The target was bacterial thioredoxin: MSNEKIININMENFETEILSYNGAVMVDFWADWCGPCKSLAPTIDQIALELGNDMKVCKINVDENQSLAQQFRVMSIPTVVFFKNGEAVNRFVGVREKSEYLDTMKNL

The starting nanobody, numbered sequentially along the chain, was: EVQLVESGGGLVQAGGSLRLFCAASGFTDSNSINAWLRQAPGKRREWVALIFGDGNTHYAKSVKDRFTISRDNAKNTVSLQMNSLKPEDTAIYFCAKYSWVGERMKISWGQGTQVTVSS

The predicted pose of the binder on its target:
């Protein structure tokens, strides 16, 4: 139930899981070399456990998915992009407090 | 406002080819995603092909090497060349465009065009 709720995104599933999803999604853009991304990862895990089943938490490794990062205008990491009904509606650049992510998702 | 109109659907025998067209009107952003999706009877809508703003293309495994997405920016059109068609390709085909409006990304949908592949 815990980390199994986090969906790892690539070109095979991003349309289905993000663009065609009728609901709220937060997408964490990260890379292995990114220290702040690693410090954020436990927070992302906790958020995934606390959000309702109708809200999604996704992760995109930017080294493996450079075209997606470019297409969504991700210029630095970590960046979390928030989607509602397939549309990008907000983003956080850098690390934020857990409550900011939760409040944003719940108010979408 | 972007408006999308599909054309080129119809009835074709298995093994045949068909070319779909999607005409866009209104503002066109070079950093947009154009996509073809399809919905077969009784199934969820699925993506088929994507073309990114940089021109890179991606295909669902079920259509790779048989379908080709292309974009003509001068005509504001996107096309889907479908070769070696199978009965399981029967579906309503939709074009979609994911465009930036300010800091938000918006989706525009066409109304869909029917493709029927007979055995």
């Amino acid at each position: 139930m815990s980390n199994e709720k986090i969906i790892n995104i690539n070109m095979e599933n991003f349309e289905t899981e993000i663009l065609s999803y009728n609901g709220a999604v937060m997408v964490d853009f990260w890379a292995d070399w990114c220290g702040p991304c690693k410090s954020l990862a436990p927070t992302i895990d906790q958020i995934a456990l606390e959000l309702g089943n109708d809200m999604k938490v996704c992760k995109i490794n930017v080294d493996e998915n450079q075209s997606l990062a470019q297409q969504f205008r991700v210029m630095s990491i970590p960046t979390v992009v928030f989607f509602k009904n397939g549309e990008a509606v907000n983003r956080f650049v850098g690390v934020r407090e857990k409550s900011e992510y939760l409040d944003t998702m719940k108010n979408l | 406002e972007v408006q999308l109109v599909e054309s080129g659907g119809g009835l074709v025998q298995a093994g045949g080819s068909l070319r779909l067209f999607c005409a866009a009107s209104g503002f066109t952003d070079s950093n947009s995603i154009n996509a073809w999706l399809r919905q077969a009877p009784g199934k969820r809508r699925e993506w088929v092909a994507l073309i990114f703003g940089d021109g890179n293309t991606h295909y669902a495994k079920s259509v790779k090497d048989r379908f080709t997405i292309s974009r003509d920016n001068a005509k504001n059109t996107v096309s889907l060349q479908m070769n070696s068609l199978k009965p399981e390709d029967t579906a309503i085909y939709f074009c979609a465009k994911y465009s930036w409006v300010g800091e938000r990304m918006k989706i525009s949908w066409g109304q869909g065009t029917q493709v029927t592949v007979s055995s």

All structures and binding changes here were computed rather than measured, and reflect how a structure prediction model rated each variant's interface.

The first trial was M105Q, in the nanobody's CDR3. Met105 rested against target Phe72 and Ala88 and shared a backbone-to-backbone hydrogen bond with Ala88. The mutation was predicted to weaken binding, so the starting sequence remained the working design. No reliable pose emerged for the variant. Glutamine is about as long as methionine, which suggests that the trouble lay in putting a polar amide against a nonpolar patch.

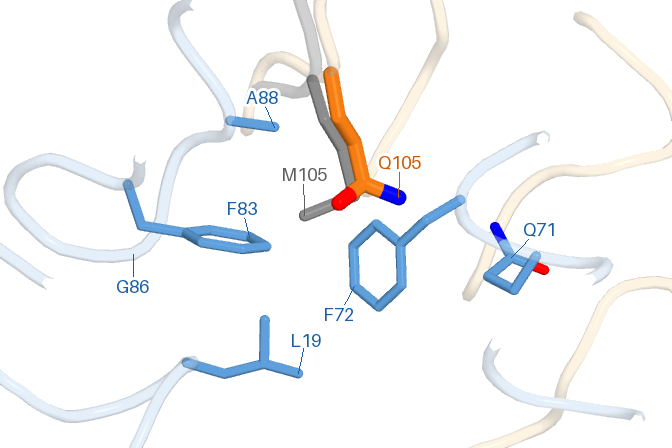
M105Q near target Phe72, Phe83 and Ala88, with the old side chain in gray, the new one in orange and target residues in blue. Each close-up shows one of several predicted models, with close polar atoms joined by dashes; the description keeps to bonds found in a majority of the models.

W100Y changed a CDR3 tryptophan that lay against target Phe72 and Arg73 and donated a hydrogen bond to the backbone of Gln71. By the score, the variant was inferior, and it could not be placed on the target with confidence. Tyrosine is also aromatic, but its smaller ring and differently positioned donor probably could not reproduce both jobs of the indole.

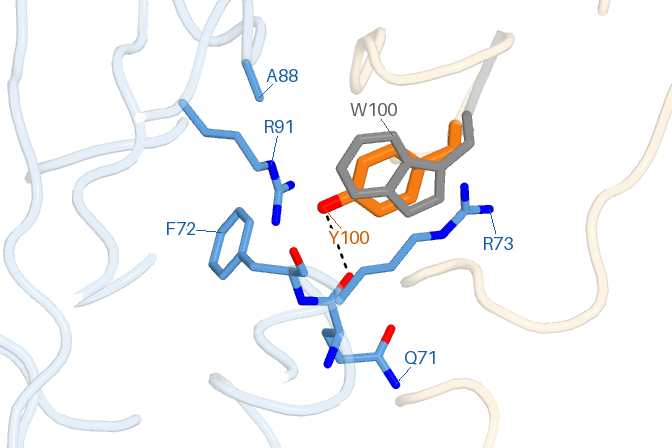
W100Y with target Gln71, Phe72 and Arg73.

Next came D29E in CDR1, where Asp29 had no consistent contact with the target. Predicted binding was essentially unchanged, and the mutation was not kept. Glu29 found no steady partner either, so lengthening the side chain while keeping its charge apparently mattered little.

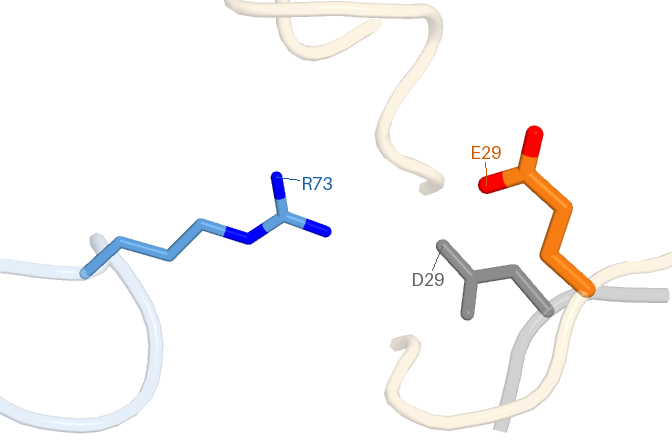
D29E shown with target Arg73.

M105I put isoleucine in place of the methionine that touched target Phe72 and Ala88. This was expected to reduce affinity, and the pose was uncertain. Since isoleucine is nonpolar, hydrophobicity alone did not seem sufficient here. Branching at the beta carbon may have suited the site less well than methionine's slender, flexible chain.

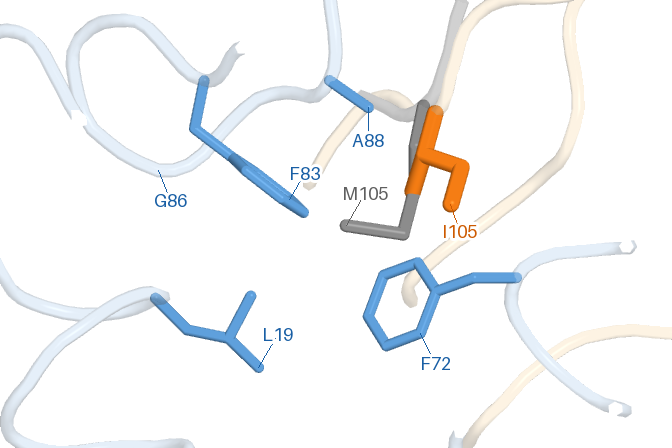
M105I beside target Phe72, Phe83 and Ala88.

In CDR3, Y98V replaced a tyrosine that hydrogen-bonded to target Glu15 and leaned on Leu19, both helix residues. The variant scored as inferior to the working design and gave no dependable pose. Valine is much shorter and has no hydroxyl, so it plausibly gave up both the hydrogen bond and the reach to Leu19.

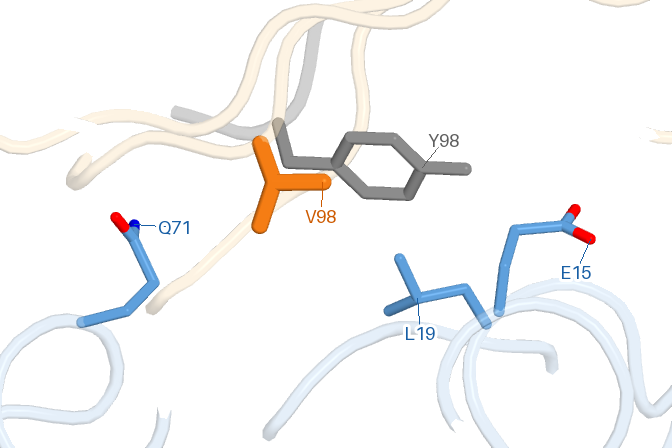
Y98V with target Glu15 and Leu19.

S32Q altered a CDR1 serine that only grazed target Gln71. Weaker binding was predicted. The model did not settle on a pose, and so light an original contact does not explain the loss. One possibility is that the loop had room only for a small residue here.

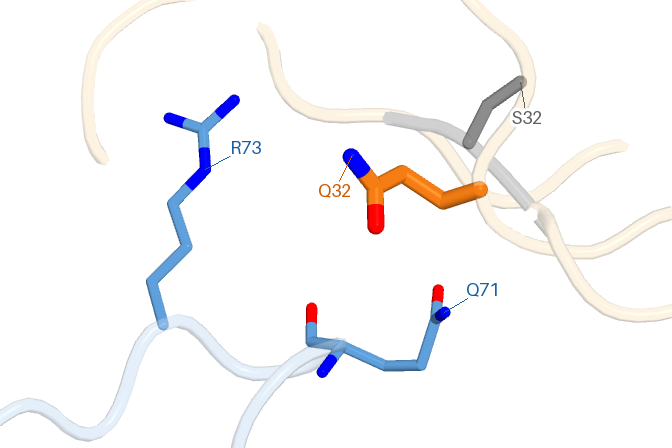
S32Q near target Gln71 and Arg73.

With M105V, valine took the place of the methionine lying across target Phe72 and Ala88. Affinity was expected to fall, and no trustworthy complex was obtained. Valine is beta-branched like isoleucine and shorter still, so the result fitted the idea that this patch favors a long nonpolar side chain.

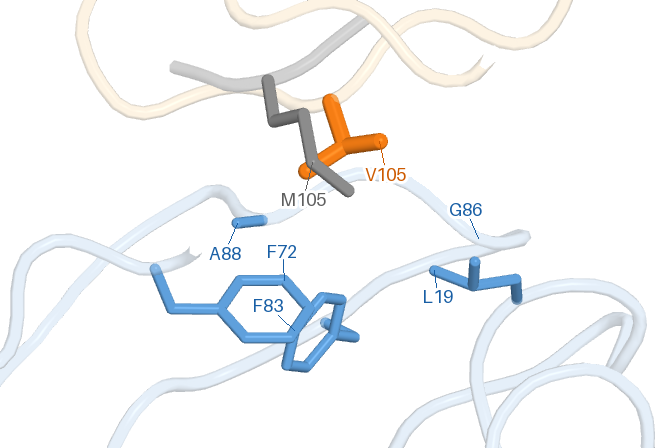
M105V alongside target Phe72, Phe83 and Ala88.

Y98W exchanged the tyrosine that contacted target Glu15 and Leu19 for tryptophan. It was predicted to strengthen binding greatly and became part of the working design. Trp98 kept the Leu19 contact and traded the hydrogen bond to Glu15 for one to the backbone of target Gly86. CDR2 adjusted too: Leu50 moved from target Phe14 to Glu15, Phe52 picked up target Gln71, and Asp54 formed a hydrogen bond to target Ser67. The larger indole probably helped by bridging the helix and the Gly86 loop, though the shifts elsewhere may have contributed.

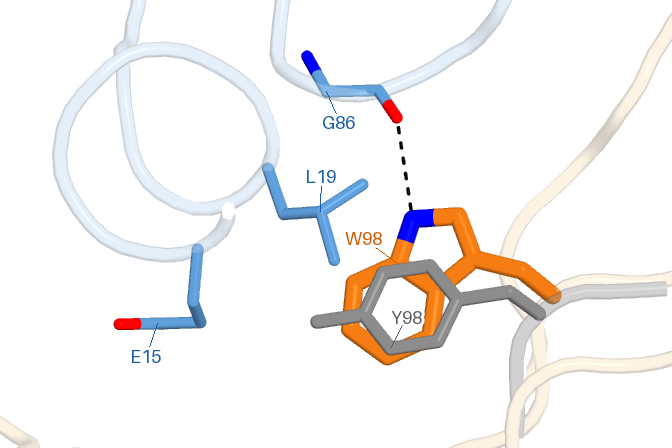
Y98W among target Glu15, Leu19 and Gly86.

H58N, in CDR2, replaced a histidine that sat against target Met11. The variant was superior by the score, so Asn58 joined Trp98 in the working design. The asparagine hydrogen-bonded to the backbone of Met11, and nanobody Ile33 gained a contact with target Leu19. A short amide seems to have had suitable reach and geometry for the exposed backbone of this target loop.

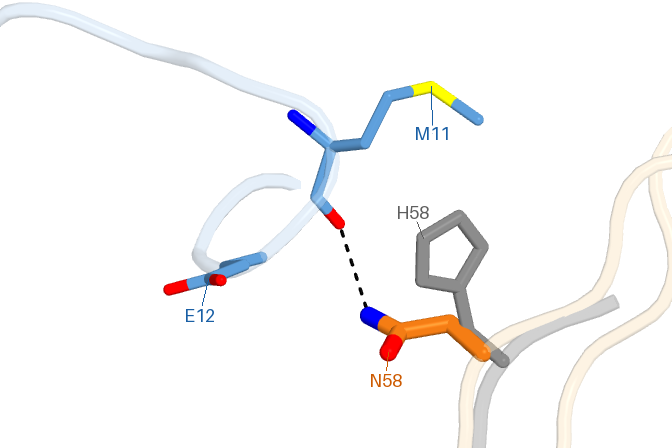
H58N next to target Met11 and Glu12.

W98L substituted leucine for the tryptophan spanning target Leu19 and the Gly86 backbone. A large drop in affinity was predicted, with no credible pose. Leucine can make nonpolar contacts, but it has neither a broad flat ring nor a side-chain donor, and the link to Gly86 was presumably lost.

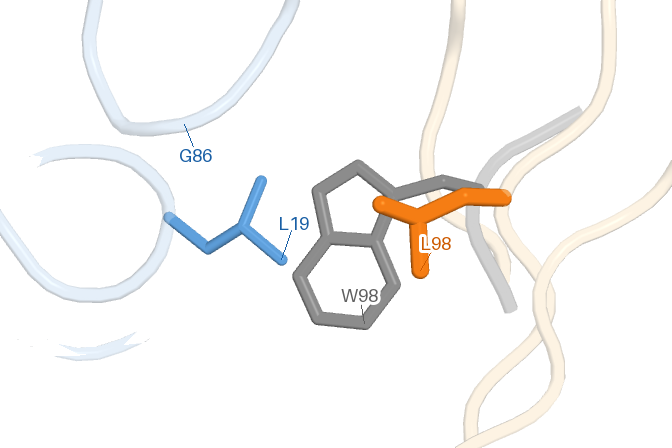
W98L with target Leu19 and Gly86.

Further along CDR3, I107V shortened an isoleucine that touched target Gly86 and Glu87 and used its own backbone to hydrogen-bond to Glu87. The score hardly moved, and the working design retained Ile107. Val107 kept both interactions with Glu87 but lost Gly86, while nanobody Ile33 gained target Phe14. The extra carbon looked dispensable, perhaps because the backbone bond did not depend on it.

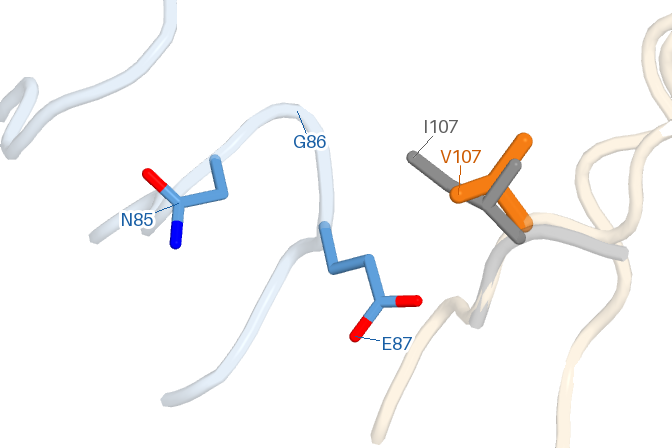
I107V beside target Asn85, Gly86 and Glu87.

M105Q was then tried in the design carrying Trp98 and Asn58, where Met105 still contacted target Phe72 and Ala88. It was predicted to weaken binding sharply. This time there was a pose to inspect, and Gln105 touched the same two residues and kept the backbone bond to Ala88. The contacts therefore did not account for the loss. A likely cause was the cost of stripping water from an amide without giving it a hydrogen-bonding partner: a side chain can fit a site in shape and still mismatch it in chemistry.

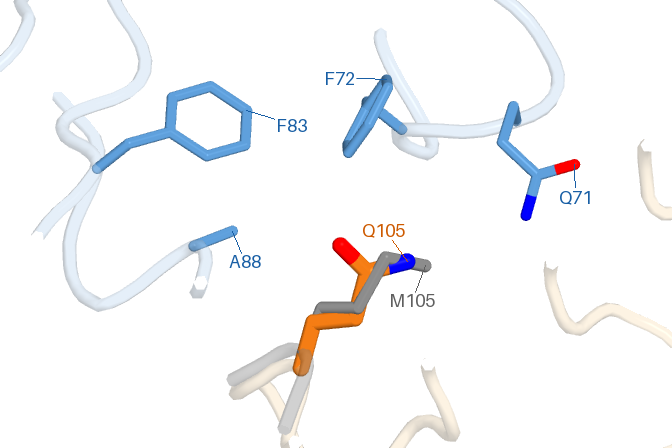
M105Q with target Gln71, Phe72, Phe83 and Ala88.

N58M swapped the asparagine bonded to the backbone of target Met11 for methionine. The result was inferior by the score. Met58 lay against target Met11 and Glu12 but made no hydrogen bond. Histidine had also offered only packing, so both comparisons suggested that the polar bond was worth more here than added bulk.

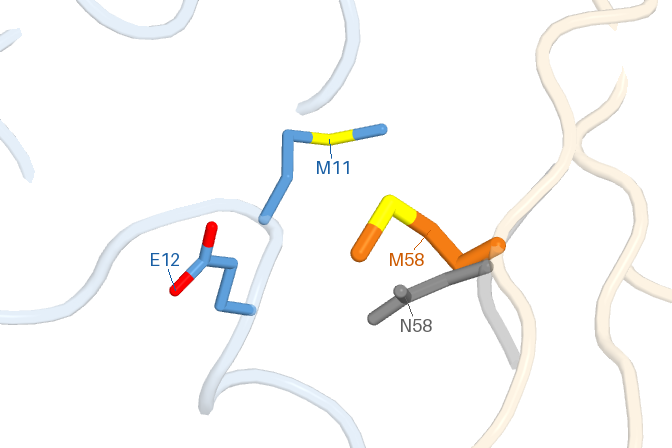
N58M near target Met11 and Glu12.

L50K placed a lysine in CDR2 where Leu50 rested against target Glu15. The mutation was expected to reduce affinity severely, and the binding pose became uncertain. A nearby glutamate does not guarantee a useful salt bridge. Leucine may have been covering the nonpolar stem of Glu15, in a spot too enclosed to accommodate a charged amine.

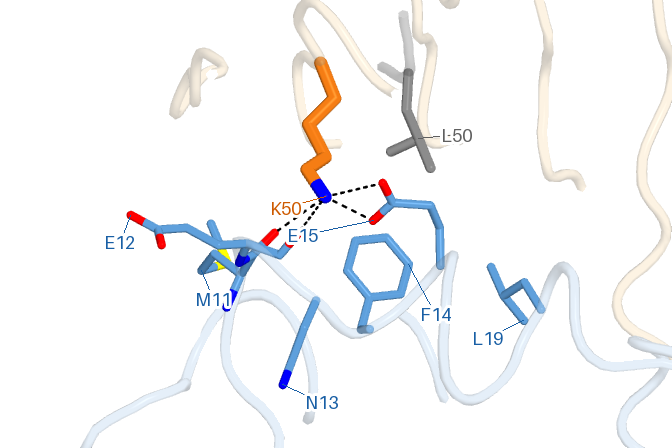
L50K with target Phe14, Glu15 and Leu19.

W100D introduced aspartate at the tryptophan that engaged target Phe72, Arg73 and the Gln71 backbone. Binding was predicted to weaken. Asp100 did form a salt bridge with Arg73, but the packing and the hydrogen bond to Gln71 disappeared. An ion pair at the surface competes with water, and it evidently repaid only part of what the indole had supplied.

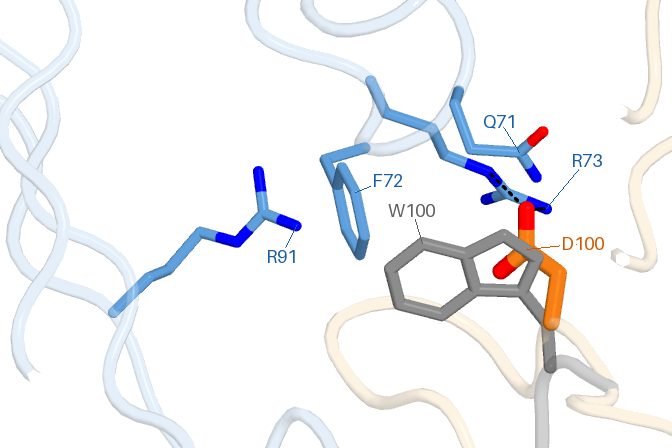
W100D alongside target Gln71, Phe72 and Arg73.

Back in CDR1, N31Y changed an asparagine that hydrogen-bonded to target Gln71 through both its backbone and its side chain. Expected affinity stayed about level, and the mutation was not carried forward. Tyr31 preserved the backbone bond, lay against target Gln70 and Gln71, and made its side-chain hydrogen bond to Gln70 instead. The new interactions may simply have balanced the one surrendered.

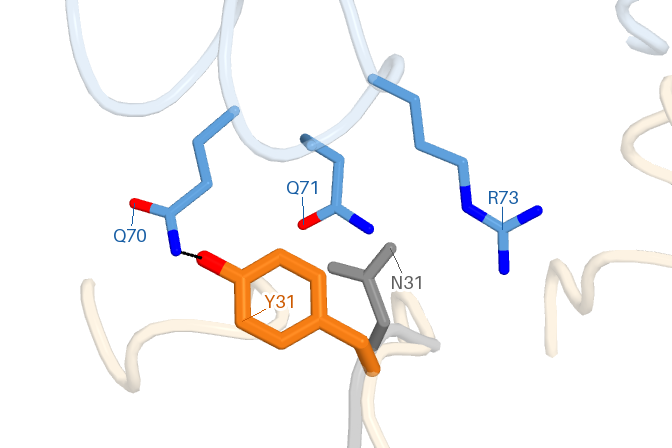
N31Y beside target Gln70 and Gln71.

W98I put isoleucine where tryptophan contacted target Leu19 and bonded to the Gly86 backbone. By the score it was far inferior, and the model could not place it reliably. Valine, leucine and isoleucine had now all lost to an aromatic residue here, pointing to a need for a large ring, a hydrogen bond donor, or both.

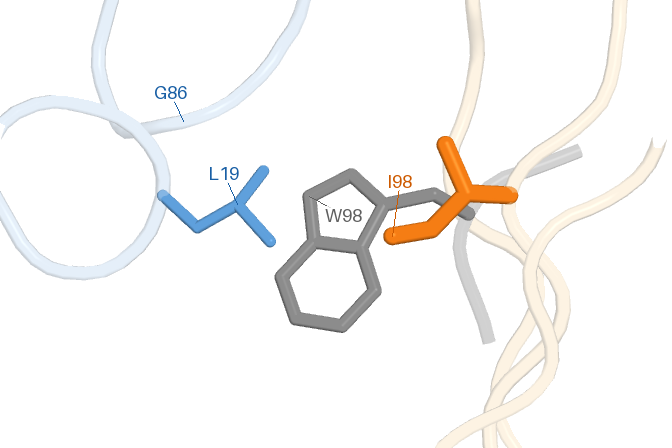
W98I near target Leu19 and Gly86.

R104V replaced a CDR3 arginine that lay along target Val89 and hydrogen-bonded to its backbone. The prediction showed no real change in binding, so Arg104 stayed. Val104 maintained the packing without the hydrogen bond, and nanobody Lys106 gained a salt bridge with target Glu87. Either the arginine's bond contributed little or the new ion pair offset its loss.

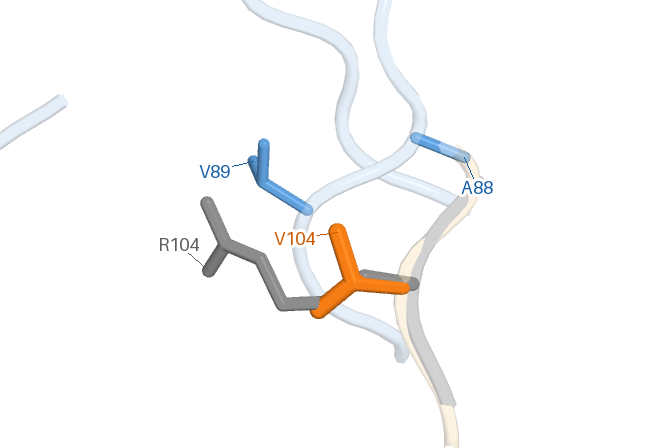
R104V with target Ala88 and Val89.

F52L changed the CDR2 phenylalanine that touched target Met11, Phe14, Leu68 and Gln71. It was expected to enhance affinity and entered the working design. Leu52 kept Met11 and Gln71, gave up Phe14 and Leu68, and added target Ser67, while nanobody Ile33 reached Phe14. The smaller side chain may have let the two loops settle more comfortably on the target. That Ile33 contact had also appeared with I107V without a benefit, so it was probably not the whole explanation.

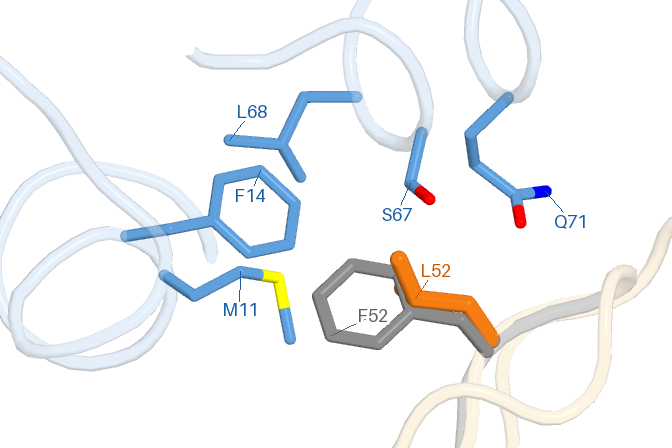
F52L among target Met11, Phe14, Ser67, Leu68 and Gln71.

The best design overall combined Y98W, H58N and F52L. It had a confidently modelled interface and was predicted to bind far more strongly than the starting nanobody.

Its sequence was: EVQLVESGGGLVQAGGSLRLFCAASGFTDSNSINAWLRQAPGKRREWVALILGDGNTNYAKSVKDRFTISRDNAKNTVSLQMNSLKPEDTAIYFCAKWSWVGERMKISWGQGTQVTVSS

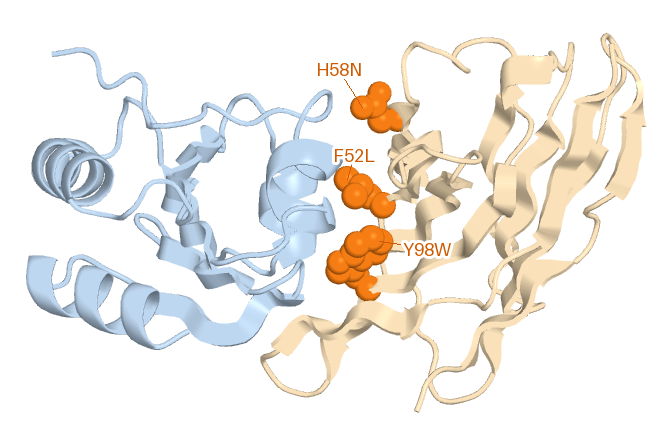
The whole final complex, with the target in pale blue, the nanobody in pale orange and the side chains changed by Y98W, H58N and F52L as orange spheres.

For this thioredoxin, the predictions favored a binder anchored by three CDR3 side chains. Position 98 did best as tryptophan, reaching both target Leu19 and the Gly86 backbone. Position 100 also favored tryptophan, covering target Phe72 and Arg73 while bonding to the Gln71 backbone. Position 105 favored the long, unbranched, nonpolar methionine against target Phe72 and Ala88.

In CDR2, the preferred residues were more modest in size: leucine at 50 against target Glu15, leucine at 52 between target Met11 and the helix bearing Ser67 and Gln71, and asparagine at 58 to bond with the Met11 backbone. Side chains that hydrogen-bonded to the target's backbone were a recurring feature. Nanobody positions 29, 31, 104 and 107 each tolerated the one substitution tried, without gaining from it.

The predictions argued against aliphatic residues at 98, smaller replacements at 100, polar or beta-branched residues at 105, and exchanging the hydrogen bond at 58 for packing alone. They also disfavored enlarging nanobody Ser32 to glutamine, and trading packing for a charge at 50 or 100, even with an opposite charge close by on the target.